# Fitting a nanobody to a bacterial DUF1850 protein

A surface that mixes aromatic rings, charged side chains and polar backbone poses a chemical problem: a binder must cover the rings while replacing the hydrogen bonds that polar groups would otherwise make with water. Here that surface belonged to a bacterial DUF1850 domain-containing protein, and the binder was a nanobody. No design was made or assayed, so all structures and outcomes are computed predictions.

Target sequence: MTMPTRIHRFGLALLCLAVMGGQAIAGQVEIVHTQFISRGGTWQVYTTLRHGDTGWEHYADAWRVVTETGDVLGTRTLFHPHVDEQPFTRFQGGIMIPADTHIVYVEAHDKEHGWSPQRVQVDLRQAKGERFTVQRKE

Starting nanobody: QVQLVESGGGLVQAGDSLRLSCAASGRTEGIYYMGWFRQAPGKERERVASIRLGKGETDYADSVKGRFTISRDNAKRTLYLQMNTLKPEDTAVYYCAAVDYSDQEYWGQGTQVTVSS

Residues are numbered sequentially along each chain, without an antibody numbering scheme. Each trial mutated the best design so far, called the parent sequence. The starting nanobody had no reliably modelled binding position.

## The CDR1 and CDR3 loops

Trial 1 changed methionine 34 to leucine in CDR1, with valine 99 to phenylalanine and glutamate 105 to glutamine in CDR3. The combination was predicted to be damaging. Neither parent nor variant settled convincingly on the target, so contacts could not explain the difference.

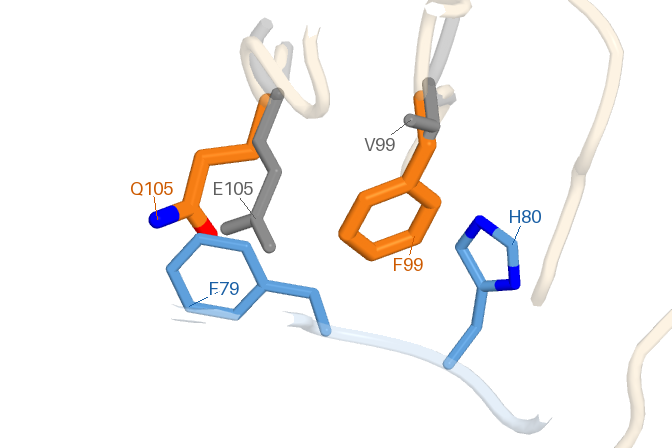
Valine 99 to phenylalanine and glutamate 105 to glutamine near target Phe79 and His80, with old side chains gray, new ones orange and target residues blue. Throughout, dashed lines are the polar contacts of just the one model drawn; only those that persist from model to model count as bonds in the text.

Trial 2 combined tyrosine 32 to aspartate, glutamine 104 to asparagine and glutamate 105 to proline. Predicted binding was greatly improved, and this became the parent sequence. A defined complex emerged, with Pro105 resting against target Arg76 and Phe79. Asn104 grazed target Phe91, while Asp32 made no lasting contact. Proline offers a nonpolar ring and restricts the backbone, which may have suited the aromatic surface, although its contribution was not isolated.

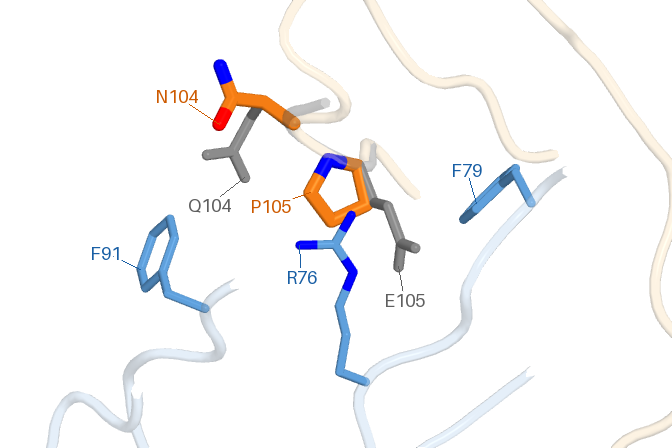
Glutamate 105 to proline and glutamine 104 to asparagine, with target Arg76, Phe79 and Phe91.

## Around target Trp56 and Phe79

In trial 3, aspartate 59 to serine in CDR2 accompanied alanine 97 to tryptophan and asparagine 104 to threonine in CDR3. These mutations were expected to reduce affinity sharply. Ala97 had touched target Phe79, and the larger tryptophan reached Trp56 as well. However, Ser59 kept little of the aspartate's contact with target Trp56, and Thr104 only brushed target Arg76. The binder shifted, pulling its Phe37 off target Thr77 and Phe79 and breaking its Glu44 salt bridge to target Arg64. The added bulk may have displaced it.

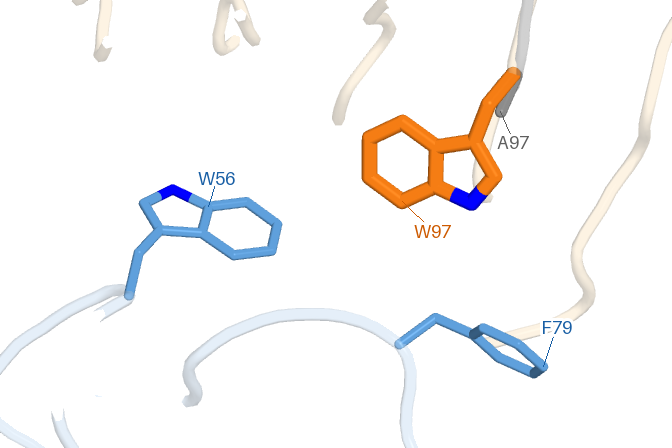
Alanine 97 to tryptophan beside target Trp56 and Phe79.

Trial 4 introduced tyrosine 33 to threonine, glutamate 57 to leucine in CDR2, and proline 105 to threonine, and was predicted to destabilize the complex severely. In the parent, Tyr33 lay against target Trp56 and His80, binder Glu57 hydrogen-bonded to that tryptophan, and Pro105 met target Arg76 and Phe79. With all three replaced, no dependable binding position remained, and the loss could not be assigned to any one.

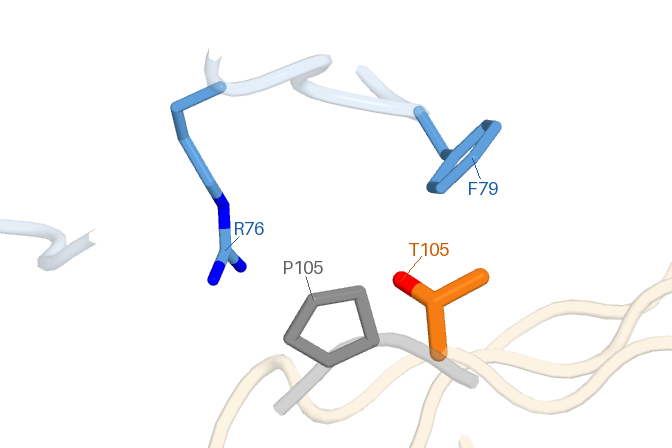
Proline 105 to threonine, with target Arg76 and Phe79.

## CDR3 along the target's Arg76 to Arg90 segment

Trial 5 changed aspartate 32 to alanine, arginine 52 to lysine in CDR2, and serine 102 to aspartate in CDR3. The set was predicted to be advantageous and became the parent sequence. Positions 32 and 52 had no steady contact before or after. Where Ser102 had also lacked one, Asp102 used its backbone to hydrogen-bond with target Arg76 and Arg90.

The binder moved, giving up contacts that included the Glu44 salt bridge. In exchange, its Tyr101 backbone bonded to target His80 and Arg90, and its Asp103 settled against target Leu78. Extra negative charge near the arginines may have favored this arrangement, though the three mutations were assessed only together.

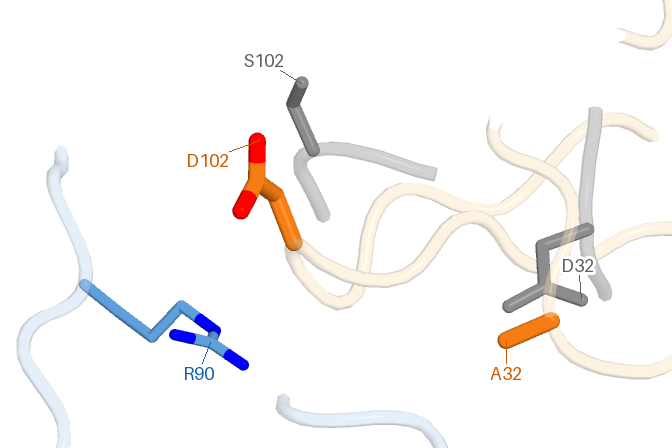
Serine 102 to aspartate and aspartate 32 to alanine, with target Arg90.

Trial 6 brought together glutamate 29 to aspartate in CDR1, valine 99 to phenylalanine and proline 105 to glutamine. Predicted binding was reduced. Position 29 stayed out of contact, and Gln105 still touched target Phe79. Phe99 extended the valine's contact with Phe79 to target Trp56 and His80, and salt bridges formed elsewhere. Yet the backbone bonds from Tyr101 to target His80 and from Asp102 to target Arg90 disappeared, suggesting that the placement of CDR3 mattered more than extra contact.

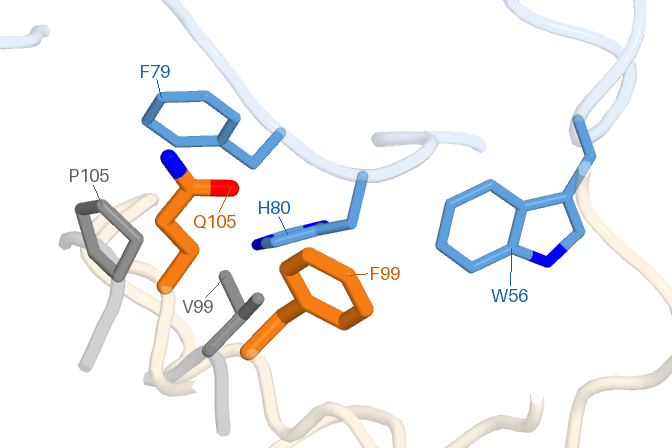
Valine 99 to phenylalanine and proline 105 to glutamine, with target Trp56, Phe79 and His80.

The mutations of trial 7 were tyrosine 33 to asparagine, aspartate 100 to glutamate and aspartate 103 to serine. They were expected to hurt badly, and the model no longer placed the binder reliably. The parent's Asp103 had formed a salt bridge with target Arg90 and hydrogen bonds to target His82 and the backbone of Phe79 and His80. Serine is too short and uncharged to reproduce that network. The Tyr33 ring was also gone, and Asp100 had supplied a backbone bond to target His80, so several causes were possible.

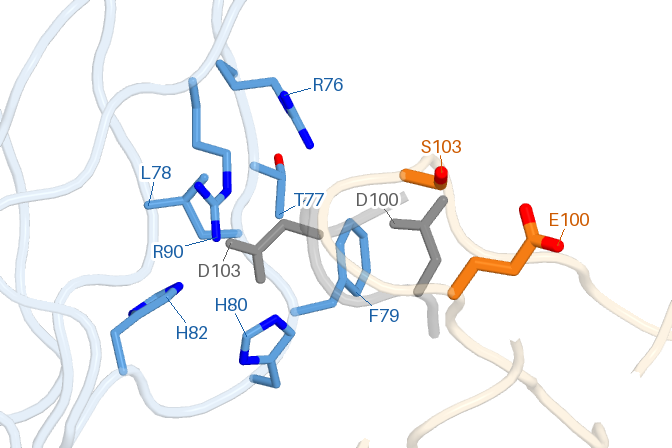
Aspartate 103 to serine and aspartate 100 to glutamate, with target Arg76 through His80, His82 and Arg90.

## CDR2 and CDR3 contacts

Trial 8 changed serine 50 to leucine in CDR2, aspartate 102 to serine and proline 105 to leucine, with a large predicted loss of binding. Leu50 touched target Trp56 and Phe79 but could not make the serine's hydrogen bond to Trp56. Leu105 retained contact with target Phe79. As the binder shifted, position 102 let go of both target arginines and Tyr101 lost its bond to target His80. Added hydrophobic surface apparently did not compensate.

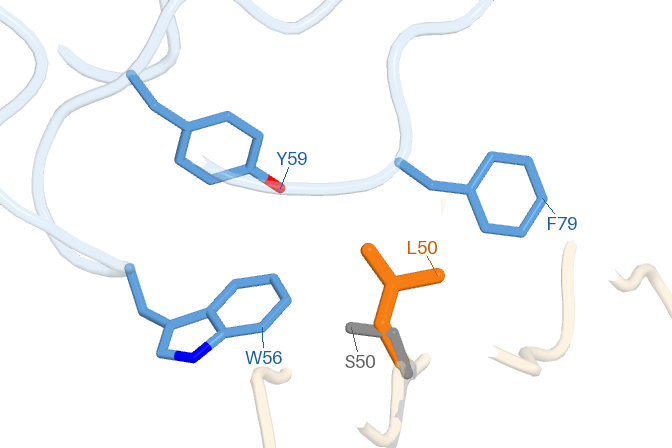
Serine 50 to leucine among target Trp56, Tyr59 and Phe79.

Trial 9 paired glycine 54 to serine in CDR2 with valine 99 to phenylalanine and proline 105 to glutamine. This was expected to reduce affinity. Position 54 remained out of contact, while the gains and losses repeated those of trial 6, including the broken CDR3 backbone bonds. The shared mutations at 99 and 105 were therefore the likely cause.

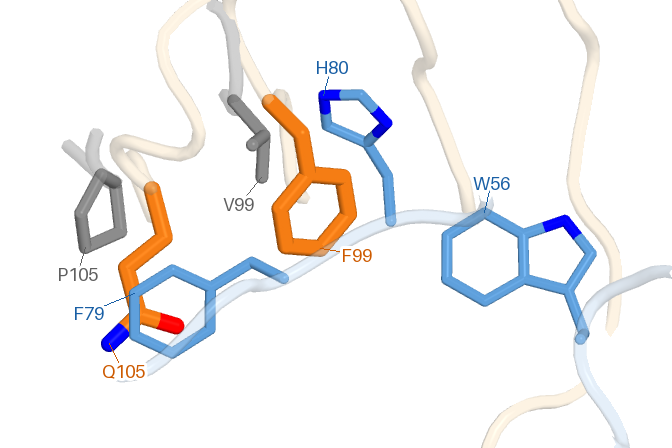
Valine 99 to phenylalanine and proline 105 to glutamine near target Trp56, Phe79 and His80.

For trial 10, the mutations were tyrosine 33 to phenylalanine, aspartate 103 to lysine and proline 105 to glycine. They were predicted to be severely damaging, leaving no credible complex. Lysine put a positive charge where aspartate had paired with target Arg90, and glycine removed the ring that had met target Phe79. Repulsion and a looser loop were both plausible explanations.

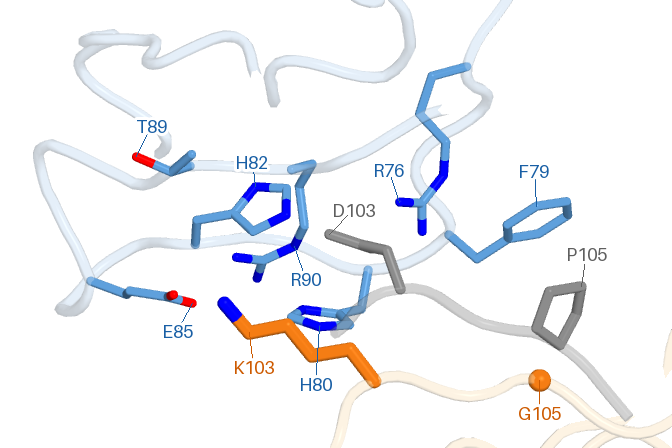
Aspartate 103 to lysine and proline 105 to glycine, with target residues including Arg76, Phe79, His82 and Arg90.

Trial 11 substituted aspartate 59 to alanine, aspartate 103 to glutamine and proline 105 to phenylalanine. Predicted binding was greatly reduced, again without a dependable placement. Glutamine can form hydrogen bonds, but it is longer than aspartate and cannot form a salt bridge with target Arg90. Changes at the binder's contacts with target Trp56 (position 59) and Phe79 (position 105) may also have contributed.

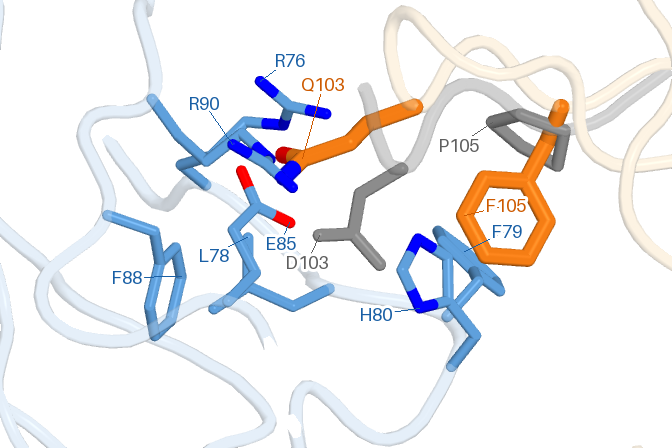
Aspartate 103 to glutamine and proline 105 to phenylalanine, with target residues including Arg76, Phe79, His80 and Arg90.

## The rim and center of the interface

Trial 12 changed glycine 30 to serine and isoleucine 31 to leucine in CDR1, along with the binder's glutamate 57 to lysine. The set was predicted to destabilize the complex strongly. None of these positions held a steady contact in parent or variant, so direct interactions did not explain the result. The binder nevertheless shifted, losing backbone bonds from Tyr101 to target His80 and Arg90 and from Asp102 to target Arg76.

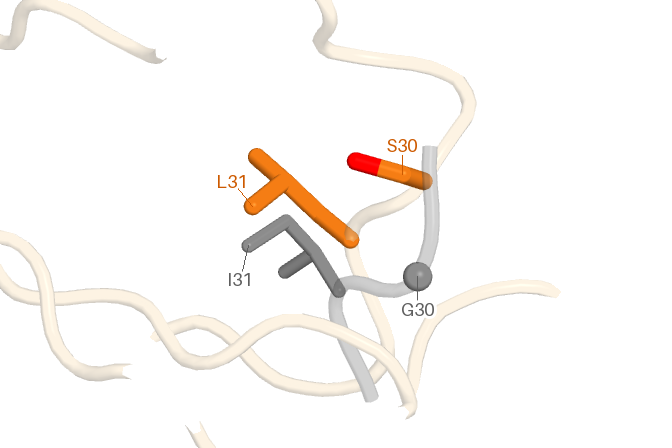
Glycine 30 to serine and isoleucine 31 to leucine, with no target residue near enough to be drawn.

In trial 13, aspartate 59 to leucine joined aspartate 103 to lysine and asparagine 104 to glutamine. A steep fall in affinity was expected, and no convincing complex was found. The parent's Asp59 had leaned on target Trp56, and its Asn104 had hydrogen-bonded to target Arg76. As in trial 10, the reversed charge at 103 was a likely contributor.

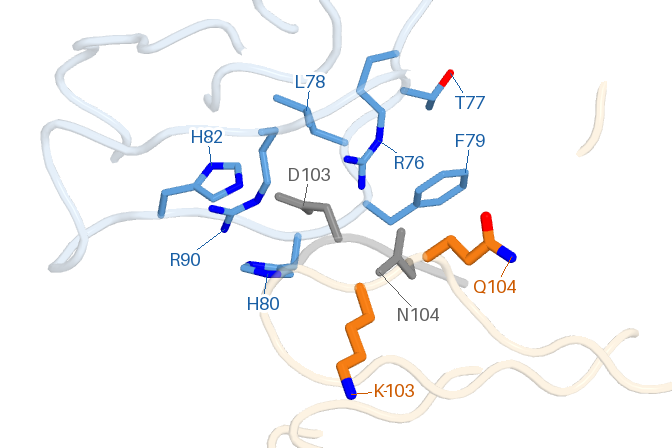
Aspartate 103 to lysine and asparagine 104 to glutamine, with target Arg76 through His80, His82 and Arg90.

## Side chains facing target Trp56 and His80

Trial 14 combined serine 50 to proline, tyrosine 101 to leucine and aspartate 102 to serine, and was expected to hurt considerably. Pro50 still touched target Trp56 but lacked the hydrogen bond. The binder shifted, and positions 101 and 102 lost their backbone bonds to the target. Side chains may thus govern backbone contacts by setting a loop's shape.

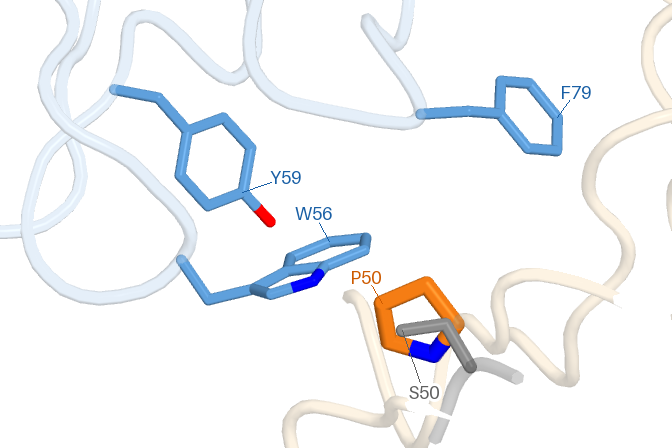
Serine 50 to proline, with target Trp56, Tyr59 and Phe79.

Trial 15 made three conservative mutations: tyrosine 33 to phenylalanine, aspartate 100 to glutamate and tyrosine 101 to phenylalanine. Predicted binding was reduced. Phe33 kept the contacts with target Trp56 and His80 and added Phe79, and Phe101 preserved its backbone bonds. Glu100, however, only skimmed target His80, and its lost hydrogen bond may explain the decline. Because the complex persisted, Glu100 and Phe33 were probably not the sole causes of the collapses in trials 7 and 10.

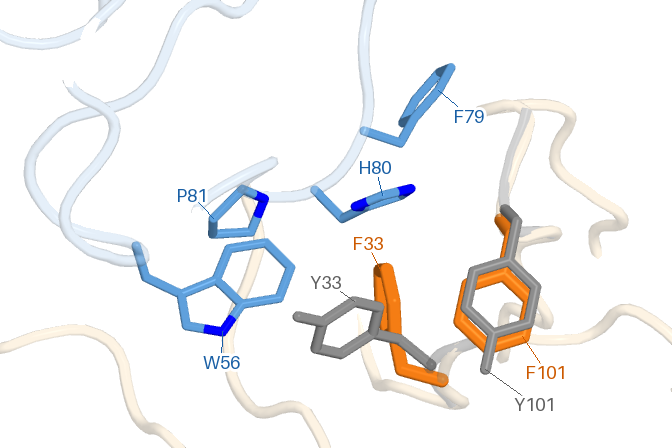
Tyrosine 33 to phenylalanine and tyrosine 101 to phenylalanine, with target Trp56, Phe79, His80 and Pro81.

Trial 16 changed tyrosine 33 to lysine, serine 50 to threonine and valine 99 to isoleucine. This was predicted to be highly damaging, and the binder lost its defined position. Lysine removed the ring beside target Trp56 and His80, while the other mutations each added a carbon next to target Trp56 or Phe79. As in trials 4 and 7, the loss of an aromatic residue at 33 was a plausible cause.

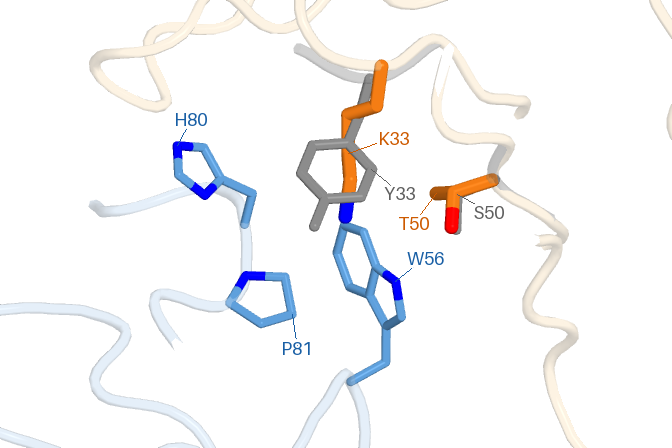
Tyrosine 33 to lysine and serine 50 to threonine, with target Trp56, His80 and Pro81.

## What this target asks of a binder

The best design came from trial 5, with predicted binding far better than at the start and a confidently modelled interface. It carried tyrosine 32 to alanine, arginine 52 to lysine, serine 102 to aspartate, glutamine 104 to asparagine and glutamate 105 to proline.

Final nanobody: QVQLVESGGGLVQAGDSLRLSCAASGRTEGIAYMGWFRQAPGKERERVASIKLGKGETDYADSVKGRFTISRDNAKRTLYLQMNTLKPEDTAVYYCAAVDYDDNPYWGQGTQVTVSS

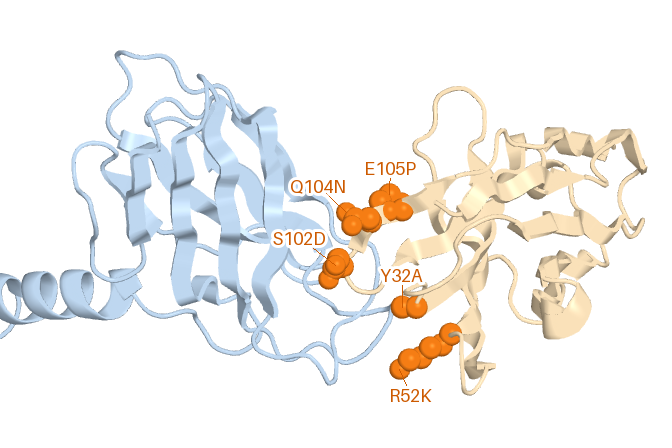
The final complex, with the target pale blue, the binder pale orange and side chains that differ from the start as orange spheres.

Since mutations always came in groups, preferences at single positions remain inferences. The predictions favor an acidic CDR3 whose backbone, from Asp100 to Asp103, hydrogen-bonds to target Arg76, His80 and Arg90. The short, negative side chain of Asp103 sits at the center of this network, and Asn104 adds a bond to target Arg76.

Beside this polar core, they favor compact nonpolar residues, Val99 and Pro105, against target Phe79, supported by framework Trp107. At target Trp56, they favor an aromatic ring at binder position 33 and a small hydrogen-bonding serine at 50, with Arg47 and Asp59 alongside.

The predictions argue against neutralizing or reversing the charge at 103, removing the ring at 33, returning 102 to serine, or adding bulk at 50 and 99. Above all, they disfavor gaining contacts at the expense of the CDR3 backbone hydrogen bonds.